Substitutions in an antibody Fv against Csa5

The target was the type I-A CRISPR-associated protein Csa5 from the TACK group: MTSREILEEVKKVAKFLGFFTEARIYGPIDKLAKPFTYNDVVSALNDALRQAKVLVETSHEENISGRTLRVIEASRGRKLKAPYIPGSEDLERFLELCSEDLKYAREAALLSFTYAYSYRITPTKEEGGEL

The starting antibody Fv was: VH: EVQLQQSGPELVKPGASVKISCKTSGYNFNNHTIYWVKQSLGKSLEWIGGNDIGDGKITYKQFFKGKATLTVDKSSSTAYMELRSLTSEDSAVYYCARPRVLNPYGIKFWGQGTSVTVSS VL: DIVMTQSQKFMSTSVGDRVSVTCKSSQNLNNDLAWYQQKPGQSPKALIYSATSRHSGVPDHFTGSGSGTDFTLTISNVQSADLAEYFCQQTLQLPLTFGGGTKLEIK

Folding the sequences together gives this model.
Amino acid sequence: MTSREILEEVKKVAKFLGFFTEARIYGPIDKLAKPFTYNDVVSALNDALRQAKVLVETSHEENISGRTLRVIEASRGRKLKAPYIPGSEDLERFLELCSEDLKYAREAALLSFTYAYSYRITPTKEEGGEL
Amino acid sequence: EVQLQQSGPELVKPGASVKISCKTSGYNFNNHTIYWVKQSLGKSLEWIGGNDIGDGKITYKQFFKGKATLTVDKSSSTAYMELRSLTSEDSAVYYCARPRVLNPYGIKFWGQGTSVTVSS
Amino acid sequence: DIVMTQSQKFMSTSVGDRVSVTCKSSQNLNNDLAWYQQKPGQSPKALIYSATSRHSGVPDHFTGSGSGTDFTLTISNVQSADLAEYFCQQTLQLPLTFGGGTKLEIK
């Protein structure tokens, strides 16, 4: 795989993990940021997938600002967009990368912070108030 | 590219032993399991056992305990299966296989197979 | 041990037809079911995982369906290259167990 192809695989997982960062579900993020073994990475992703599937099952659709969004209730009554869940082949490719070098797990966890805000339903003042 | 390259065909006499090799490339050998599967003429595929290379755990289907021995050489990324006390019932094609990561009971990659013929 | 049953040993079809290969499990698998294709003289090739998902590079005329105990592999617009034996496998637990296989013949 080229460096560009590797980055695209890492980004897909980082986008998924961004939900957990925004939802303040830090267990999977913490394990991926400092993995001791490859099995820590596999366990963390499996845990995240299980949690995401449950959250999607309990989600509902709302019409917000003219768009239909799948919504979940997070802690403290916050509403978030449903998690993006990568396809199984994308996750398997990411795990193959992590098997070669654990740094890719750390990179996905760190990059998740740049995707976290995309799960917010209420736009910031800058996003919703101007122009 | 993931590849599982098996040793060549074996023609052996009853009572002998054979050792089949499975050389892997294109992935980290130490982080995955290698399964072994038997395919006899007129019969389905049978799982023989597996060697989880990372933790050294070896599992066998009960029928194959005492018949098959699974070993590895980590330095050459090669898995081995030895079959002992061969009979005509052991004549088959034998595959090594590597499972999926997300479900380790599903097979993603297959070796090309090694034909073993036990002749009287 | 989980018993996997493919009731049809042989199926005959023509190019362009649609054929369905069935597989039944002695236990509930949820989605933990795989399909393999074995062409004459070749090793098995992974087709379907998790009952319905195609492996990378598998043509979209292969479709997996079903859950629980009853599973189907459907081959639409059958081609001569689809001449093969098809096996299901439960992916729930050890020991790994396979169906008896279904040989697809092309007229």

Numbering is sequential along each chain shown. HC and LC mark the antibody's heavy and light chains, and unmarked residues belong to the target. All structures and outcomes here were computed, and none was measured.

The site was a helical surface combining hydrophobic residues (Tyr38, Val42, Leu91, Leu95), glutamates (Glu89, Glu92, Glu96, Glu100) and serines (Ser88, Ser99). Initially, the third HC binding loop set HC Val101 and HC Leu102 against the hydrophobic patch, while HC Arg98, HC Arg100 and HC Lys108 formed salt bridges with Glu96, Glu92 and Glu89, respectively.

1. HC Leu102→Phe replaced a leucine that lay against Leu91, Glu92 and Leu95 and hydrogen-bonded to Glu92 through its backbone. The variant ranked lower than the starting Fv, which remained the working design. No reliable binding geometry emerged, but the rigid ring may have fitted poorly where leucine had sat.

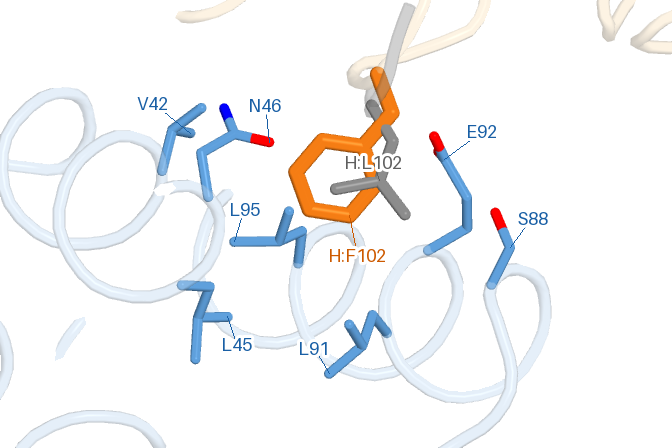
HC Leu102→Phe near Leu91, Glu92 and Leu95, with the old side chain gray, the new one orange and target residues blue. In every panel, a dashed line is a polar contact in that particular model; some don't hold up in repeat predictions, and the text doesn't count them.

2. HC Asn28→Tyr was paired with LC Ser56→Tyr. The asparagine had hydrogen-bonded to the Ser99 backbone, and the serine had only grazed Glu89. Predicted binding was reduced. The complex could not be modelled with confidence, so excess bulk at either position was only a possible explanation.

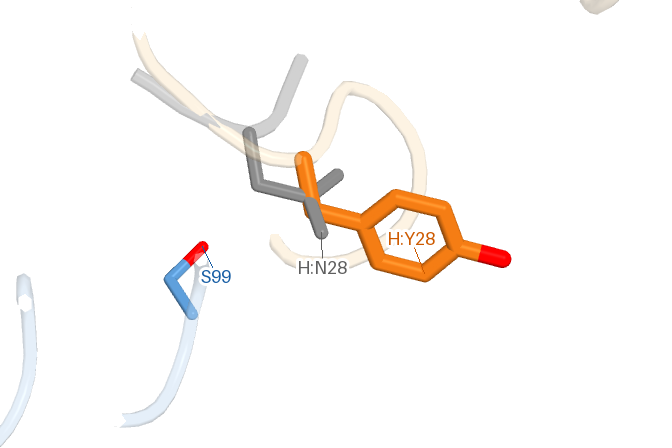
HC Asn28→Tyr beside Ser99.

3. This variant combined HC Asn31→Thr, HC Leu102→Phe and LC Ser56→Lys. HC Asn31 had rested on Tyr38 and hydrogen-bonded to the backbone and side chain of Ser99, the leucine had covered Leu91 and Leu95, and the serine had brushed Glu89. It ranked far lower, with no dependable pose. The drop exceeded that for phenylalanine alone, suggesting an added cost, perhaps from losing the bonds to Ser99.

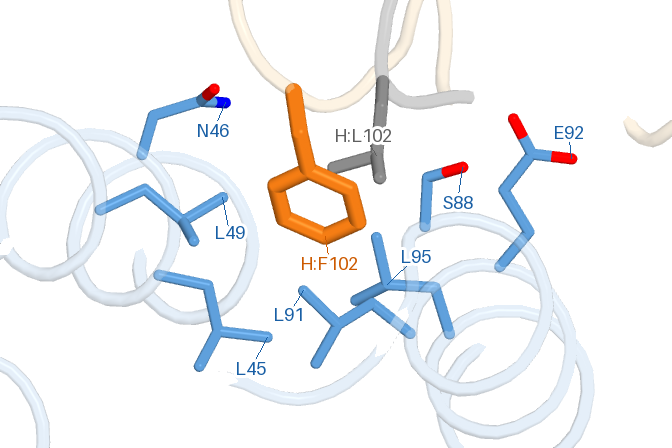
HC Leu102→Phe with Leu45, Asn46, Leu49, Leu91 and Leu95 of the target.

4. HC Val101→Ala shortened a residue that touched Val42 and Leu95 and made a backbone hydrogen bond to Glu92. Predicted binding was improved, and this became the working design. Alanine kept the backbone bond and the Leu95 contact but gave up Val42. Elsewhere, HC His32 came to rest on Tyr38, and HC Asn28 lost its bond to Ser99. The smaller side chain probably let the neighbouring loops settle more comfortably.

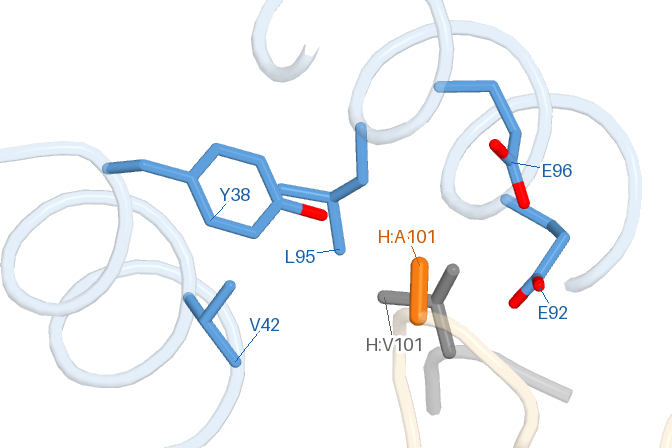
HC Val101→Ala among Tyr38, Val42, Glu92 and Leu95.

5. HC Asp55→Asn, HC Arg100→Ala and LC Tyr49→Lys came together. The aspartate had no stable contact, the arginine formed a salt bridge with Glu92, and the tyrosine, a framework residue, leaned on Ser88. The variant ranked higher, and all three substitutions were carried forward. LC Lys49 formed a salt bridge with Glu89, HC Ala100 scarcely reached Glu92, HC Asn55 stayed unengaged, and HC Leu102 gained contact with Ser88. The new charge pair plausibly helped, although no substitution was tested alone.

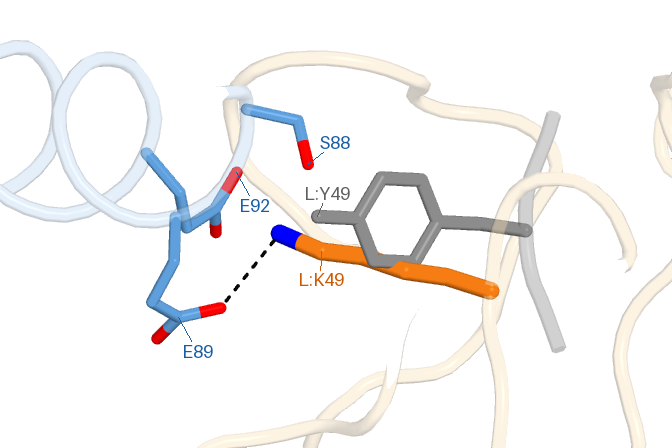
LC Tyr49→Lys with Ser88, Glu89 and Glu92.

6. HC Ala100→Ser added a hydroxyl to a residue in marginal contact with Glu92. This was predicted to diminish binding. Serine made the same faint contact, while HC Lys108 lost the packing against Glu92 and the salt bridge with Glu96 that it had in the working design. The cost therefore seemed indirect, perhaps arising from a change in loop shape.

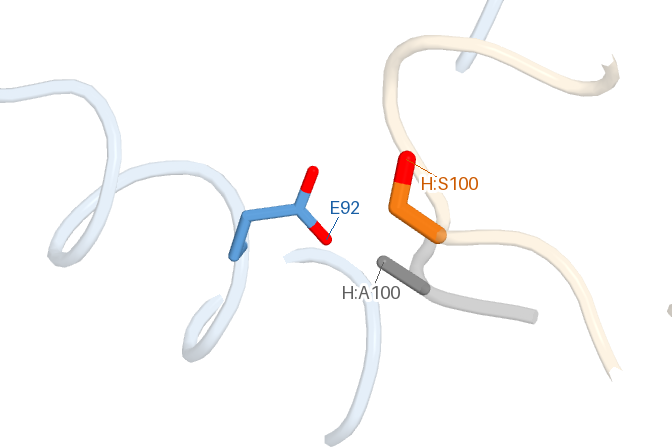
HC Ala100→Ser next to Glu92.

7. HC His32→Lys accompanied HC Ala101→Tyr. The histidine had lain against Tyr38 and hydrogen-bonded to Ser99, while the alanine had touched Leu95 and bonded to Glu92 through its backbone. Predicted binding was greatly reduced, and the antibody's placement became uncertain. Crowding by tyrosine would fit the earlier preference for alanine over valine, but losing the histidine could also have mattered.

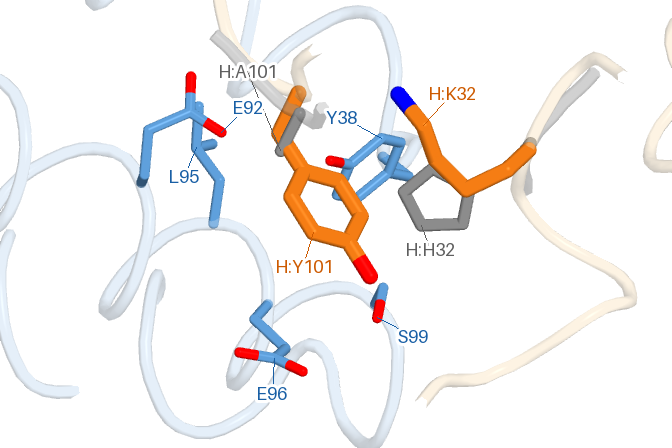
HC Ala101→Tyr and HC His32→Lys with Tyr38, Glu92, Leu95 and Ser99.

8. HC Thr33→Asn and LC Ser53→Asp changed a threonine with no lasting contact and a serine that just reached Ser88. The pair was predicted to boost binding and joined the working design. LC Asp53 hydrogen-bonded to Ser88, whereas HC Asn33 remained unengaged. A carboxylate is a good acceptor for a serine hydroxyl, making this the likelier source of the gain, though an indirect effect of the asparagine remained possible.

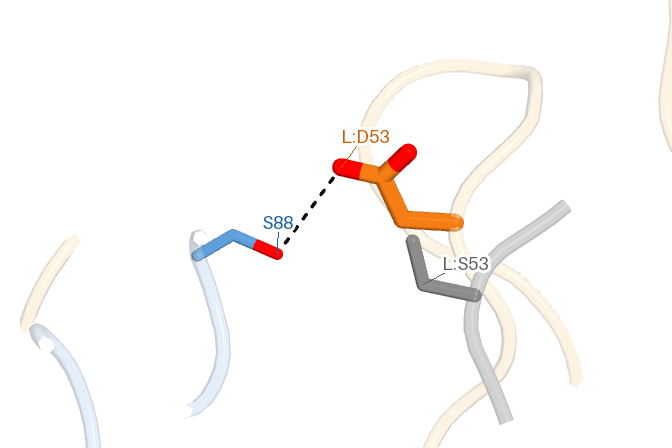
LC Ser53→Asp beside Ser88.

9. LC Lys49→Ala was combined with LC Ser56→Asn. The lysine had lain across Ser88 and Glu89, forming a salt bridge with the latter, which the serine only skimmed. The variant ranked far lower. Alanine made no stable contact and asparagine remained peripheral, although LC Asp53 gained packing against Ser88. Loss of the lysine's charge and reach was the most evident explanation, but it was not isolated.

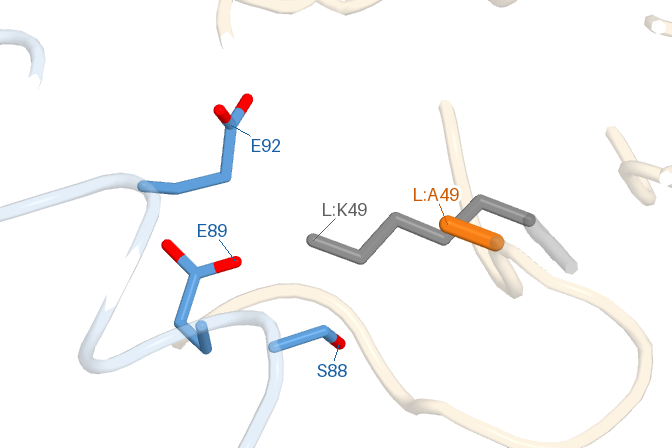
LC Lys49→Ala with Ser88, Glu89 and Glu92.

10. HC Arg98→Pro, HC Phe109→Tyr and LC Asp53→Gly altered, respectively, a salt-bridge partner of Glu96, a ring that grazed Glu96 and a hydrogen-bond partner of Ser88. Predicted binding was sharply reduced. No trustworthy pose was obtained. Proline and glycine cannot reproduce those side-chain bonds, and either might also have disturbed its loop.

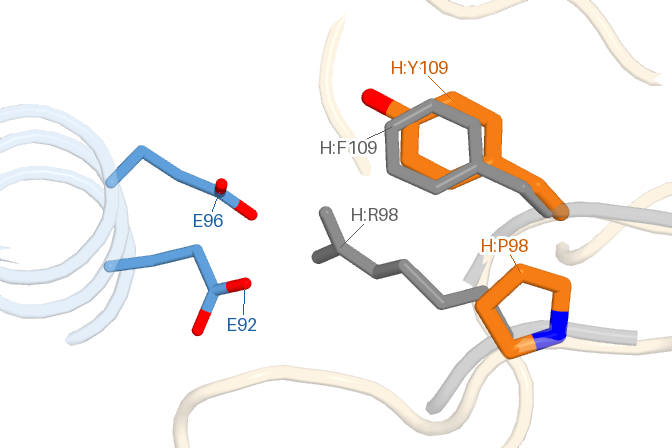
HC Arg98→Pro and HC Phe109→Tyr near Glu92 and Glu96, with the variant overlaid on the earlier design's pose.

11. HC His32→Asp was paired with HC Leu102→Phe. The histidine had engaged Tyr38 and Ser99, and the leucine by now covered Leu91 and Leu95 with backbone hydrogen bonds to Asn46 and Glu92. This variant ranked far lower, and its geometry was unresolved. Phenylalanine had already been unfavorable alone, and aspartate may have added repulsion from the acidic surface.

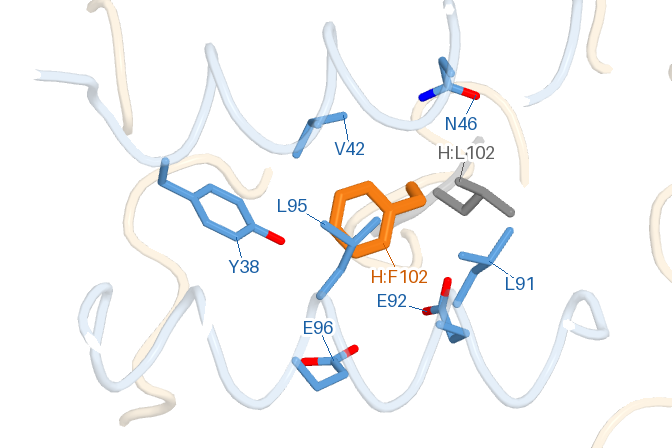
HC Leu102→Phe near Asn46, Leu91, Glu92 and Leu95, with the variant overlaid on the earlier design's pose.

12. HC Gly26→Leu, HC Arg98→Lys and LC Lys49→Gly replaced a glycine that brushed Glu100 and the residues bridging to Glu96 and Glu89. The combination was predicted to diminish binding. None of the new residues held a steady contact, and the antibody shifted. HC Asn31 lost its bonds to Ser99 and HC His32 left Tyr38, while HC Tyr27 met Glu100, HC Asn28 bonded to Ser99 and HC Leu102 reached Leu45. These gains may have partly offset the missing salt bridges.

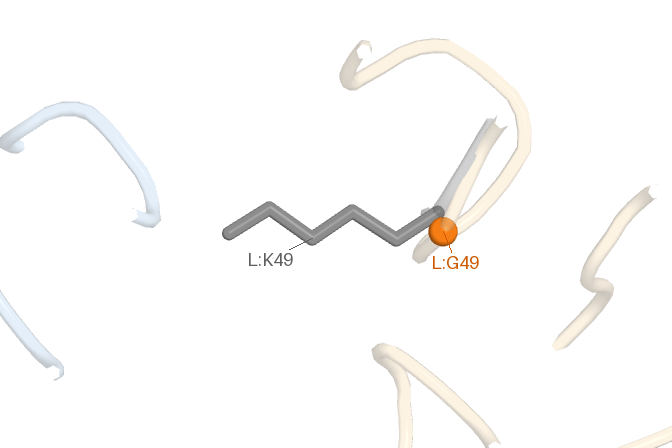
LC Lys49→Gly, with the old binder overlaid on the new pose and no target residue near enough to draw.

13. HC His32→Tyr and LC Ser56→Asn changed the histidine that engaged Tyr38 and Ser99 and the serine at the edge of Glu89. Predicted binding was much reduced. Tyrosine only grazed Tyr38 and Glu96, HC Asn31 lost its bond to the Ser99 side chain, and HC Lys108 traded Glu92 for Glu89. New contacts joined LC Asn56 to Glu89, HC Leu102 to Glu92 and LC Lys49 to Ser88. The larger ring probably disrupted the network around Ser99, although LC Asn56, also present in variant 9, could have contributed.

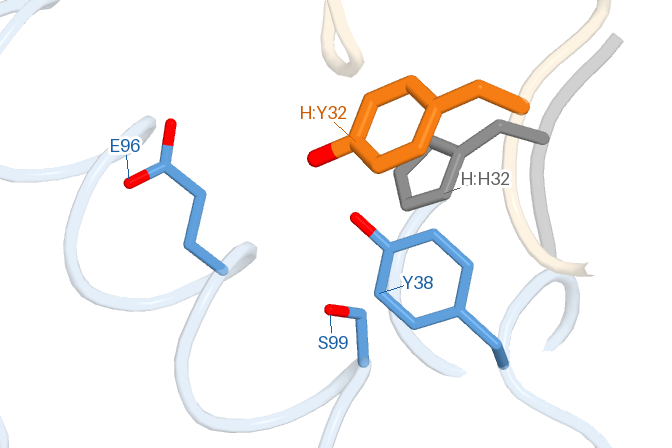
HC His32→Tyr with Tyr38, Glu96 and Ser99.

14. HC Ala101→Tyr and HC Leu102→Ile altered the neighbours that together covered Leu91 and Leu95 and bonded through their backbone to Asn46 and Glu92. The variant ranked far lower and could not be placed reliably. Tyrosine may again have been too large, and isoleucine's branching near the backbone may have strained the loop.

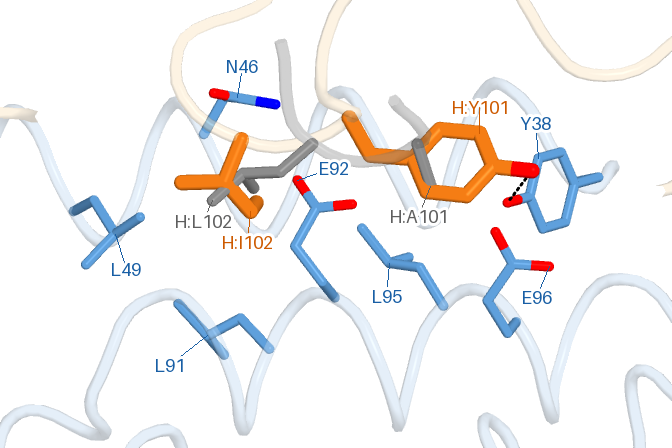
HC Leu102→Ile and HC Ala101→Tyr with Tyr38, Asn46, Leu91, Glu92 and Leu95.

15. HC Asn31→Leu came with HC Ala101→Asp. The asparagine had contacted Tyr38 and Ser99, and the alanine Glu92 and Leu95. Together they were predicted to diminish binding severely, and no convincing pose emerged. Leucine's side chain cannot hydrogen-bond, and aspartate would put negative charge near Glu92 and Glu96, so either could have been responsible.

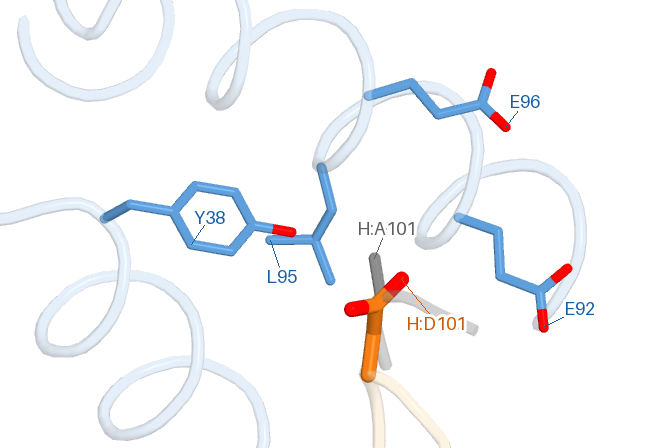
HC Ala101→Asp among Tyr38, Glu92, Leu95 and Glu96.

The best design overall was variant 8, which ranked far higher than the start. It carried HC Thr33→Asn, HC Asp55→Asn, HC Arg100→Ala, HC Val101→Ala, LC Tyr49→Lys and LC Ser53→Asp, and its interface was modelled with confidence.

Its sequence was: VH: EVQLQQSGPELVKPGASVKISCKTSGYNFNNHNIYWVKQSLGKSLEWIGGNDIGNGKITYKQFFKGKATLTVDKSSSTAYMELRSLTSEDSAVYYCARPAALNPYGIKFWGQGTSVTVSS VL: DIVMTQSQKFMSTSVGDRVSVTCKSSQNLNNDLAWYQQKPGQSPKALIKSATDRHSGVPDHFTGSGSGTDFTLTISNVQSADLAEYFCQQTLQLPLTFGGGTKLEIK

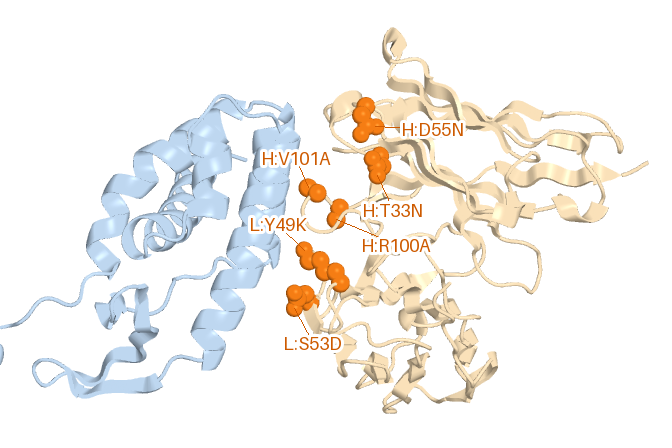
The whole final complex, with the target pale blue, the binder pale orange and side chains that differ from the start as orange spheres.

For this target, the predictions favored a compact hydrophobic centre. A small side chain at HC 101 and leucine at HC 102 covered Leu91 and Leu95 while their backbone bonded to Asn46 and Glu92. Alanine was also preferred to serine at HC 100. These preferences had the clearest support, since single substitutions tested them.

Around that centre, the predictions favored polar and basic partners, though the evidence came from combined substitutions. HC Asn31 and HC His32 packed against Tyr38 and hydrogen-bonded to Ser99, and LC Asp53 offered an acceptor to Ser88. Positive side chains met the glutamates: HC Arg98 at Glu96, HC Lys108 at Glu92 and Glu96, and LC Lys49 at Glu89. The rankings argued against phenylalanine at HC 102, bulk or negative charge at HC 101, replacing HC Asn31, HC His32 or HC Arg98, and truncating LC Lys49.